User: What surface of the target, an N-acetylmuramoyl-L-alanine amidase from Paenibacillaceae, does this nanobody cover?

Target: MKKQSGKRGAPMQIVGIILHHSICPCINGKGYDFFVTKDSTVLLSPERADPSFLHVCLEGDFSGGLPLKASQKEQLFVVQKLMGALSNRMGFNAGHIYPHTRTCPGEKFPWEELVISSPGGYH

Starting nanobody: QWQLVESGGGLVQAGGSLRLSCTASGRIPPYSPGGWYRQTAGNEREWVAFIYAAGDTEYADSVKGRFTISRDNAKNTVYLQMNSLKPEDTAVYYCARETISVRSGGFKTYWGQGTPVTVSS

Predicted starting complex, target first:
Amino acid sequence: MKKQSGKRGAPMQIVGIILHHSICPCINGKGYDFFVTKDSTVLLSPERADPSFLHVCLEGDFSGGLPLKASQKEQLFVVQKLMGALSNRMGFNAGHIYPHTRTCPGEKFPWEELVISSPGGYH
Amino acid sequence: QWQLVESGGGLVQAGGSLRLSCTASGRIPPYSPGGWYRQTAGNEREWVAFIYAAGDTEYADSVKGRFTISRDNAKNTVYLQMNSLKPEDTAVYYCARETISVRSGGFKTYWGQGTPVTVSS
């Protein structure tokens, strides 16, 4: 047995996702775990930034809200897929996605776009 | 449904301190952003301080260095420590908690009932 945490159970469980956009300077030792480029390519960090949250950063500026550019719609579709895959794989509630701060990813960020793409939600 | 239960306000002399508490009763994620707004008579609510899911904090310029926001996730409670209080801090302080629910279709803010704070000169 290597080492035991000082707490009962597994305190390093991922409990949700923190969403960023790339115009926010995030230099605090907690880099991004996933970076979604303007071409909707997902770049992975080799090292976890935060023991409790997965950090997902959208390349670009999402402060303006709706309407989204076609590329931004594509980026949000990728985030929705990440939310589903990561929540299932790591056992956290898929609805636990949170902003980084008041202005990141922006006060006008269209959070409802992350739920409307559900197969059951738009016949 | 859930409610926010606020406490800690009152009357204090300038230079004094108060600590506000806001506990969410019911089913709200413990990491939901939370904080305070304040309101004086005849004015809109003014944003004061917030703590976000990963622990980042933000403060209005008028309170930076004097107010400290924190939370206890096990108790689903956020705290506002208000030091070096000034008469200009006199207001009703409203706790706010923000949640994003994929089921409810987006961003929602829940408000407390308000906690009066009076700072006498």
């Amino acid at each position: 047995m290597k080492k035991q945490s000082g707490k009962r159970g597994a305190p390093m469980q991922i409990v949700g996702i923190i969403l960023h956009h790339s115009i926010c300077p995030c230099i605090n030792g907690k880099g991004y775990d996933f970076f979604v480029t303007k071409d909707s390519t997902v770049l992975l960090s080799p090292e976890r930034a935060d023991p409790s949250f997965l950090h997902v950063c959208l390349e670009g500026d999402f402060s303006g809200g709706l309407p989204l550019k076609a590329s931004q719609k594509e980026q949000l579709f990728v985030v929705q897929k990440l939310m589903g895959a990561l929540s299932n794989r790591m056992g956290f509630n898929a609805g636990h996605i949170y902003p980084h701060t008041r202005t990141c990813p922006g006060e006008k960020f269209p959070w409802e776009e992350l739920v409307i793409s559900s197969p059951g939600g738009y016949h | 449904q859930w409610q926010l239960v606020e406490s800690g306000g009152g009357l204090v002399q300038a230079g004094g301190s108060l600590r506000l508490s806001c506990t969410a009763s019911g089913r709200i994620p413990p990491y939901s952003p939370g904080g305070w707004y304040r309101q004086t008579a005849g004015n809109e609510r003014e944003w004061v301080a917030f703590i976000y899911a990963a622990g980042d904090t933000e403060y209005a310029d008028s309170v930076k260095g004097r107010f400290t926001i924190s939370r206890d996730n096990a108790k689903n409670t956020v705290y506002l420590q208000m030091n070096s209080l000034k008469p200009e801090d006199t207001a009703v302080y409203y706790c706010a908690r923000e949640t994003i629910s994929v089921r409810s279709g987006g961003f929602k803010t829940y408000w407390g009932q308000g906690t009066p704070v009076t700072v006498s000169s």

Expert: It covers the target's strand and loops from Gly95 to Arg102, along with Val15, Ile18, Phe53 and the helical Trp111. All structures and outcomes here are computed predictions, not laboratory measurements. Numbering is sequential along each chain, rather than by an antibody scheme.

User: In the binder's CDR1, Tyr31 rests against target Val15, Phe53 and Tyr98. Does p.Tyr31Ile strengthen the predicted hold?

Expert: No, predicted binding gets weaker, so tyrosine stays. Isoleucine reaches the same residues, but a broad ring probably fits this aromatic patch better.

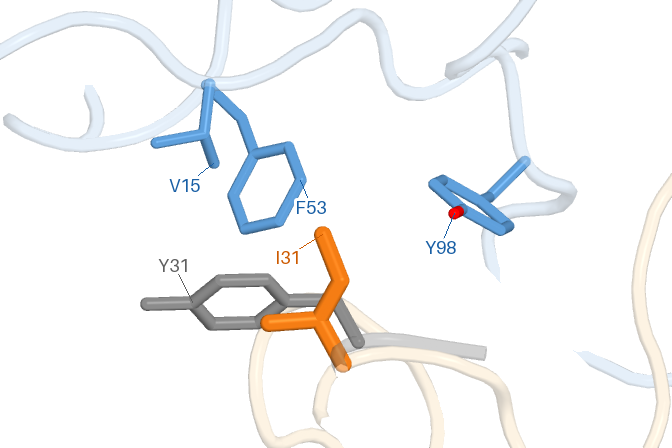
Binder p.Tyr31Ile beside target Val15, Phe53 and Tyr98, with the old side chain gray, the new one orange and target residues blue. The close-ups each come from a single predicted structure, whose polar contacts are dashed; the text counts only contacts that most of the models share.

User: Binder Arg103, in CDR3, has no stable target contact. Is p.Arg103Leu an upgrade?

Expert: No, more of a predicted sidegrade, and it is not kept. Leucine finds no lasting partner either, which may be why little changes.

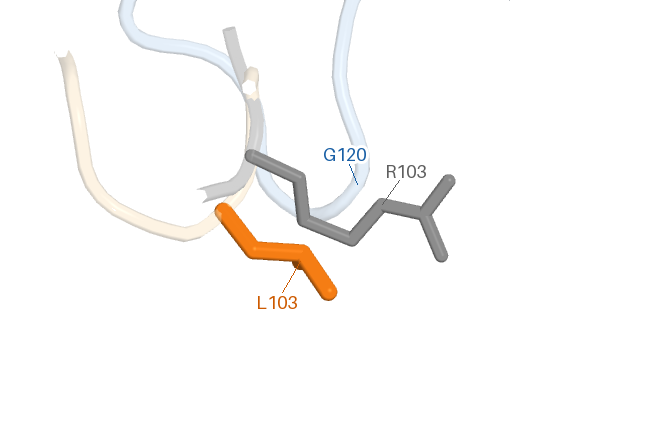
Binder p.Arg103Leu with target Gly120.

User: CDR2's Tyr52 lies against target His100, Thr101 and Arg102, hydrogen bonding to the arginine's backbone. Does p.Tyr52Trp compromise predicted binding?

Expert: No, it is predicted to match the running best, which stands. Tryptophan adds target Pro99 but lacks the hydrogen bond, while binder Glu58 trades its own backbone bond to target Arg102 for a salt bridge. These changes may cancel out.

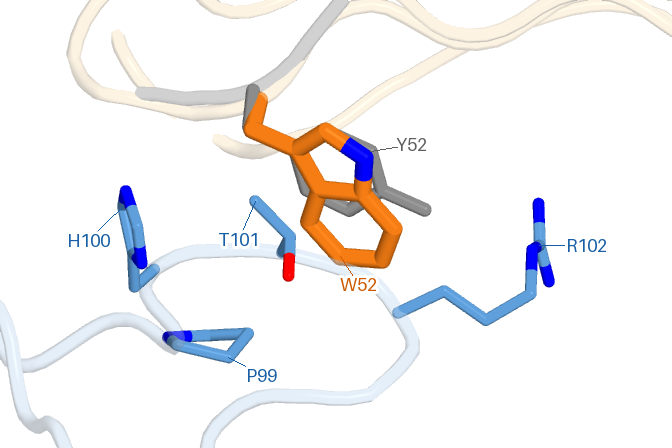
Binder p.Tyr52Trp with target Pro99, His100, Thr101 and Arg102.

User: CDR2's Glu58 hydrogen bonds to the backbone of target Arg102. Does p.Glu58Ala strengthen the modelled hold?

Expert: No, predicted binding stays roughly where it was, and glutamate remains. Alanine makes no steady contact, but binder Pro29 now meets target Tyr98 and binder Val102 meets target Met83, perhaps compensating.

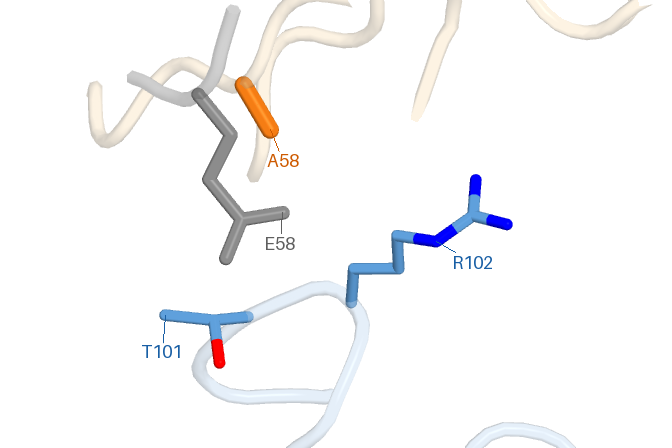
Binder p.Glu58Ala with target Thr101 and Arg102.

User: Is p.Glu58Gln, replacing that same backbone-bonding glutamate, an upgrade?

Expert: Yes, a predicted upgrade, and this candidate becomes the running best. Glutamine keeps the bond to target Arg102 and also leans on Thr101. A neutral amide, able to donate and accept hydrogen bonds, may be easier to bury here than a charge.

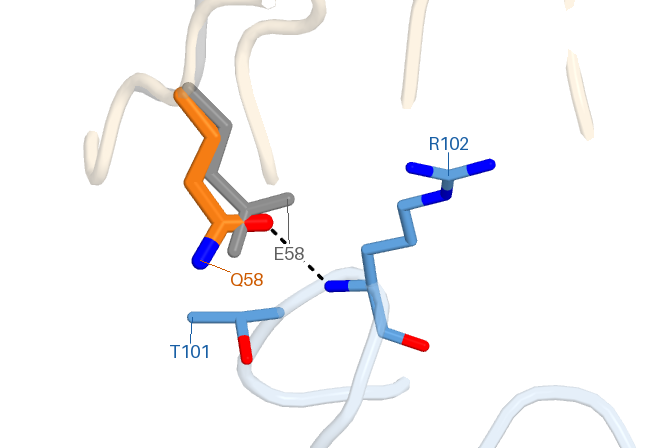
Binder p.Glu58Gln with target Thr101 and Arg102.

User: Binder Arg103 now grazes target Gly120. Does p.Arg103Leu compromise predicted binding relative to this running best?

Expert: Yes, it compromises predicted binding, so arginine stays. Leucine has no stable contact. Losing so faint a touch hardly explains the decline, especially as this substitution is neutral in the starting design.

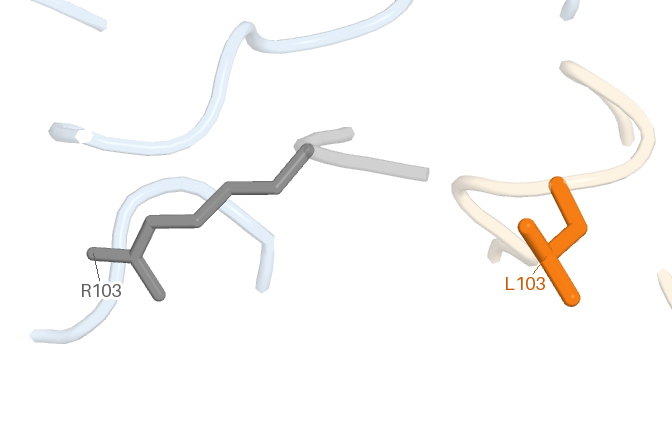
Binder p.Arg103Leu, with the old binder overlaid on the new pose and no target residue close enough to draw.

User: CDR3's Ile100 sits against target Ile97 and Trp111. Does p.Ile100Val strengthen the predicted grip?

Expert: No, modelled binding stays about level, and isoleucine remains. Valine keeps both contacts, so the extra carbon seems dispensable.

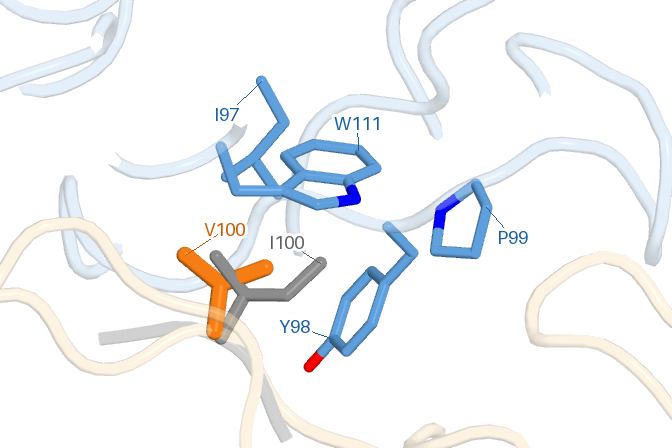
Binder p.Ile100Val with target Ile97, Tyr98, Pro99 and Trp111.

User: CDR1's Pro29 rests on target His96. Is p.Pro29Asn an upgrade?

Expert: Yes, a computed upgrade, carried forward with Gln58. Asparagine still lies against target His96 and hydrogen bonds to both it and Tyr98. Its amide probably satisfies polar ring groups that proline's side chain cannot.

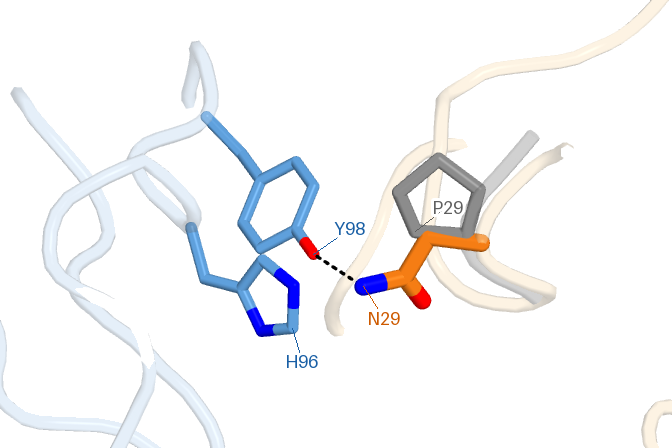
Binder p.Pro29Asn with target His96 and Tyr98.

User: CDR2's Ala54 nestles against target Ile18 and Phe53. Does p.Ala54Pro compromise expected binding?

Expert: Yes, severely in the prediction, so alanine stays. Proline only brushes target Ile18, Phe53, Pro99 and His100. In CDR3, Ile100 loses target Ile97 and Phe107 loses target Trp111. The rigid ring may distort CDR2 enough to unsettle the wider interface.

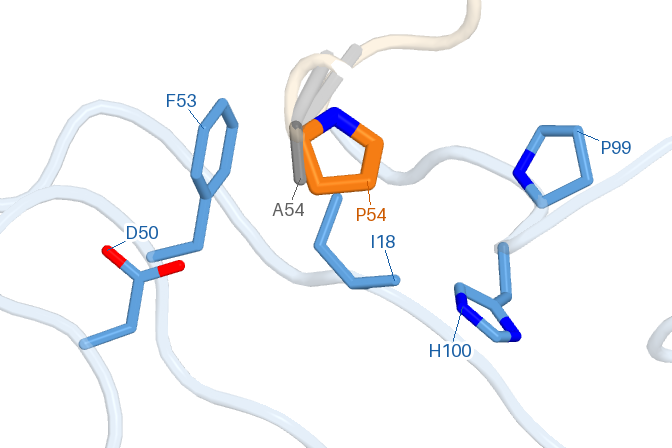
Binder p.Ala54Pro with target Ile18, Asp50, Phe53, Pro99 and His100.

User: CDR1's Ser32 just grazes target Tyr98. Does p.Ser32Asn strengthen the modelled hold?

Expert: Yes, it strengthens predicted binding and joins Asn29 and Gln58 in the running best. Asparagine still only grazes target Tyr98. Binder Ala53 gains target Ile18, while binder Asn29 loses its bond to target His96. These contacts do not clearly explain the gain.

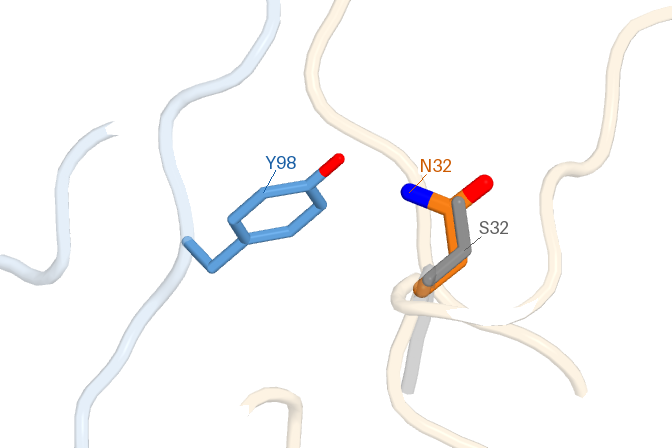
Binder p.Ser32Asn with target Tyr98.

User: CDR1's Pro33 lies against target Pro99. Is p.Pro33Met an upgrade?

Expert: No, a large predicted downgrade, and it is dropped. Methionine meets target Arg102 instead, and the binder shifts. That arginine leaves binder Trp47 for binder Phe50 and a salt bridge with binder Glu98. Binder Tyr52 loses target Pro99, and target Ile18 passes from binder Ala53 to Ala54. Compact proline probably helps seat the nanobody.

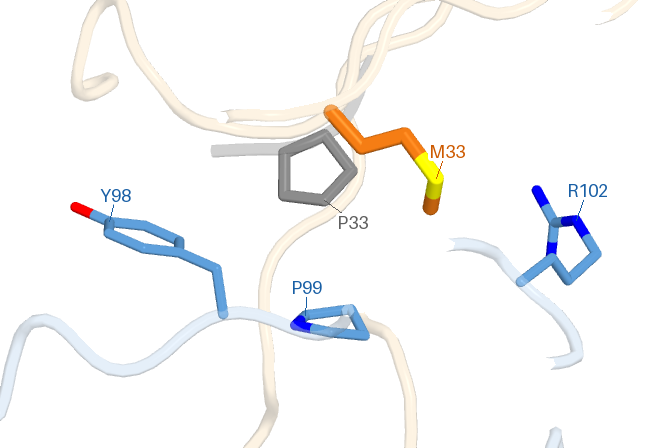
Binder p.Pro33Met with target Tyr98, Pro99 and Arg102.

User: Binder Ile100 still contacts target Ile97 and Trp111. Does p.Ile100Thr compromise predicted binding?

Expert: No, it is expected to match the running best, which stands. Threonine keeps target Trp111 and hydrogen bonds to the backbone of target Ile97, while binder Ala53 loses target Ile18. The new bond may offset the lost packing.

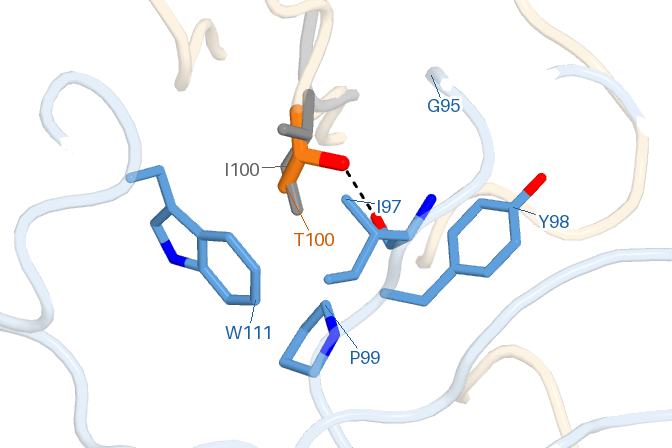
Binder p.Ile100Thr with target Gly95, Ile97, Tyr98, Pro99 and Trp111.

User: Binder Tyr52 now spans target Pro99 through Arg102 and bonds to the arginine's backbone. Does p.Tyr52Ser strengthen the predicted hold?

Expert: No, predicted binding gets far weaker, so tyrosine stays. Serine merely skims target His100. Binder Phe50 picks up target Thr101 and Arg102, and binder Val102 forms a backbone-to-backbone hydrogen bond with target Ile116, but binder Ala53 loses target Ile18. Since tryptophan is tolerated, the missing aromatic surface is the likely cause.

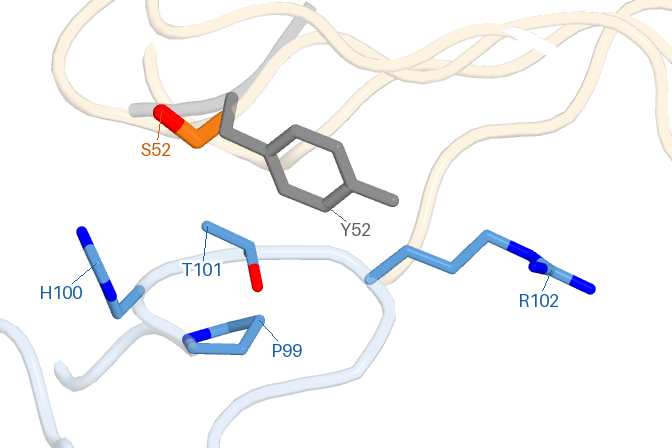
Binder p.Tyr52Ser with target Pro99, His100, Thr101 and Arg102.

User: Binder Ala54 currently leans on target Phe53. Is p.Ala54Gly an upgrade?

Expert: No, a predicted sidegrade, and it is not kept. Glycine lightly touches target Ile18 and Phe53. The methyl group seems to matter little, suggesting that proline's penalty comes from its rigidity or bulk.

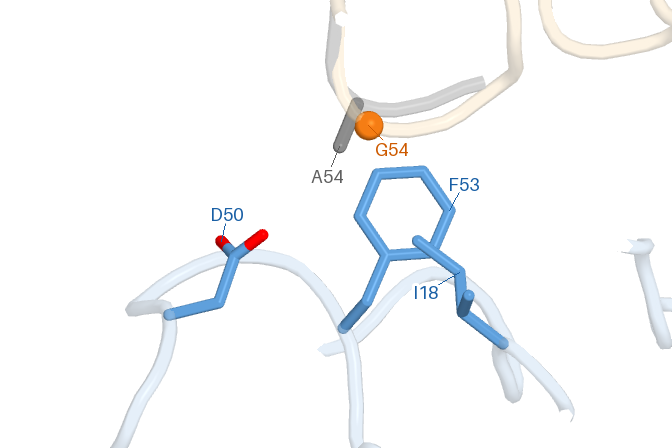
Binder p.Ala54Gly with target Ile18, Asp50 and Phe53.

User: Binder Arg103 has no lasting target partner in the running best. Does p.Arg103Ser compromise modelled binding?

Expert: No, the predictions are about equal, and arginine remains. Serine only brushes target Val115, probably too lightly to matter.

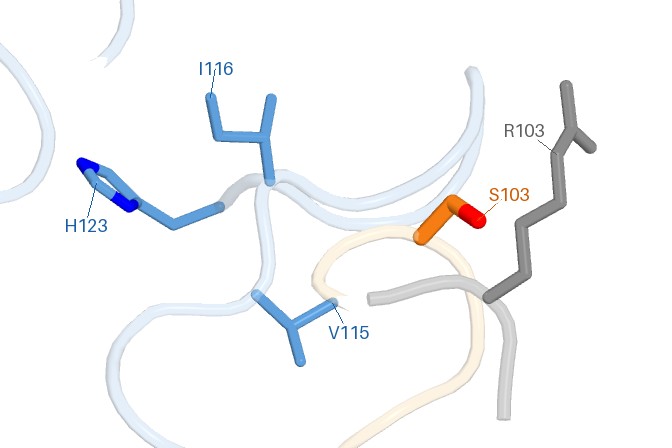
Binder p.Arg103Ser with target Val115, Ile116 and His123.

User: Does p.Arg103Tyr, at that same unengaged position, strengthen the predicted grip?

Expert: No, expected binding stays roughly unchanged, so it is not carried forward. Tyrosine lies along target Ile116, Ser117, Ser118 and Pro119, and binder Val102 gains target Met83. The stretch near the target's C-terminus may be too mobile to reward added contact.

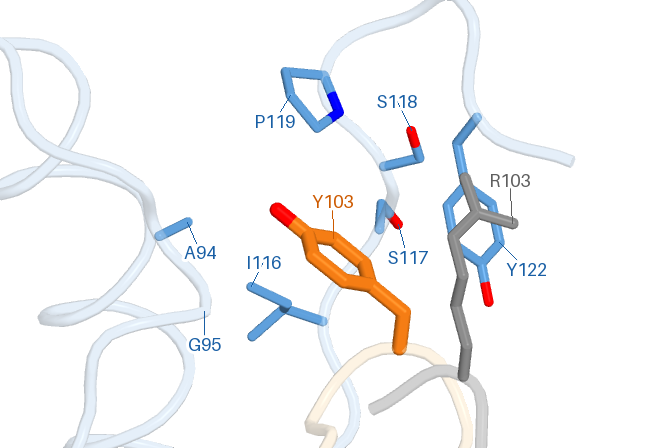
Binder p.Arg103Tyr with target residues including Ile116, Ser117, Ser118 and Pro119.

User: Which candidate is best overall?

Expert: The one carrying p.Pro29Asn + p.Ser32Asn + p.Glu58Gln. It is predicted to bind far better than the starting nanobody, with a confidently modelled interface.

Final nanobody: QWQLVESGGGLVQAGGSLRLSCTASGRINPYNPGGWYRQTAGNEREWVAFIYAAGDTQYADSVKGRFTISRDNAKNTVYLQMNSLKPEDTAVYYCARETISVRSGGFKTYWGQGTPVTVSS

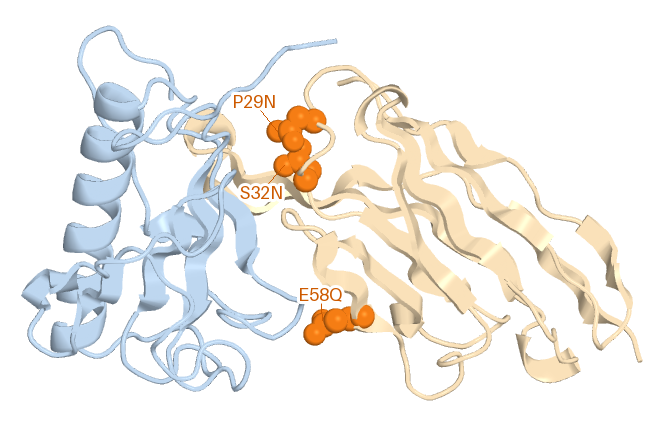
The whole final complex, with the target pale blue, the binder pale orange and side chains that differ from the start as orange spheres.

User: What does this target want from a binder?

Expert: The predictions favor a large aromatic at binder position 52, covering target Pro99 through Arg102, and tyrosine over isoleucine at 31, against target Val15, Phe53 and Tyr98. Around these they favor neutral amides: binder Asn29 bonding to target Tyr98, binder Gln58 bonding to the backbone of target Arg102, and binder Asn32, whose role is unclear.

Binder Trp47, Ala53 and Phe107 also pack into the modelled interface, though no candidate varies them. Binder position 100, against target Trp111, accepts isoleucine, valine or threonine, all beta-branched, while no replacement tried at 103 helps.

The predictions also favor keeping binder Pro33 and a small alanine or glycine at 54. Above all, they argue against methionine at 33, proline at 54 and shrinking the aromatic at 52 to serine.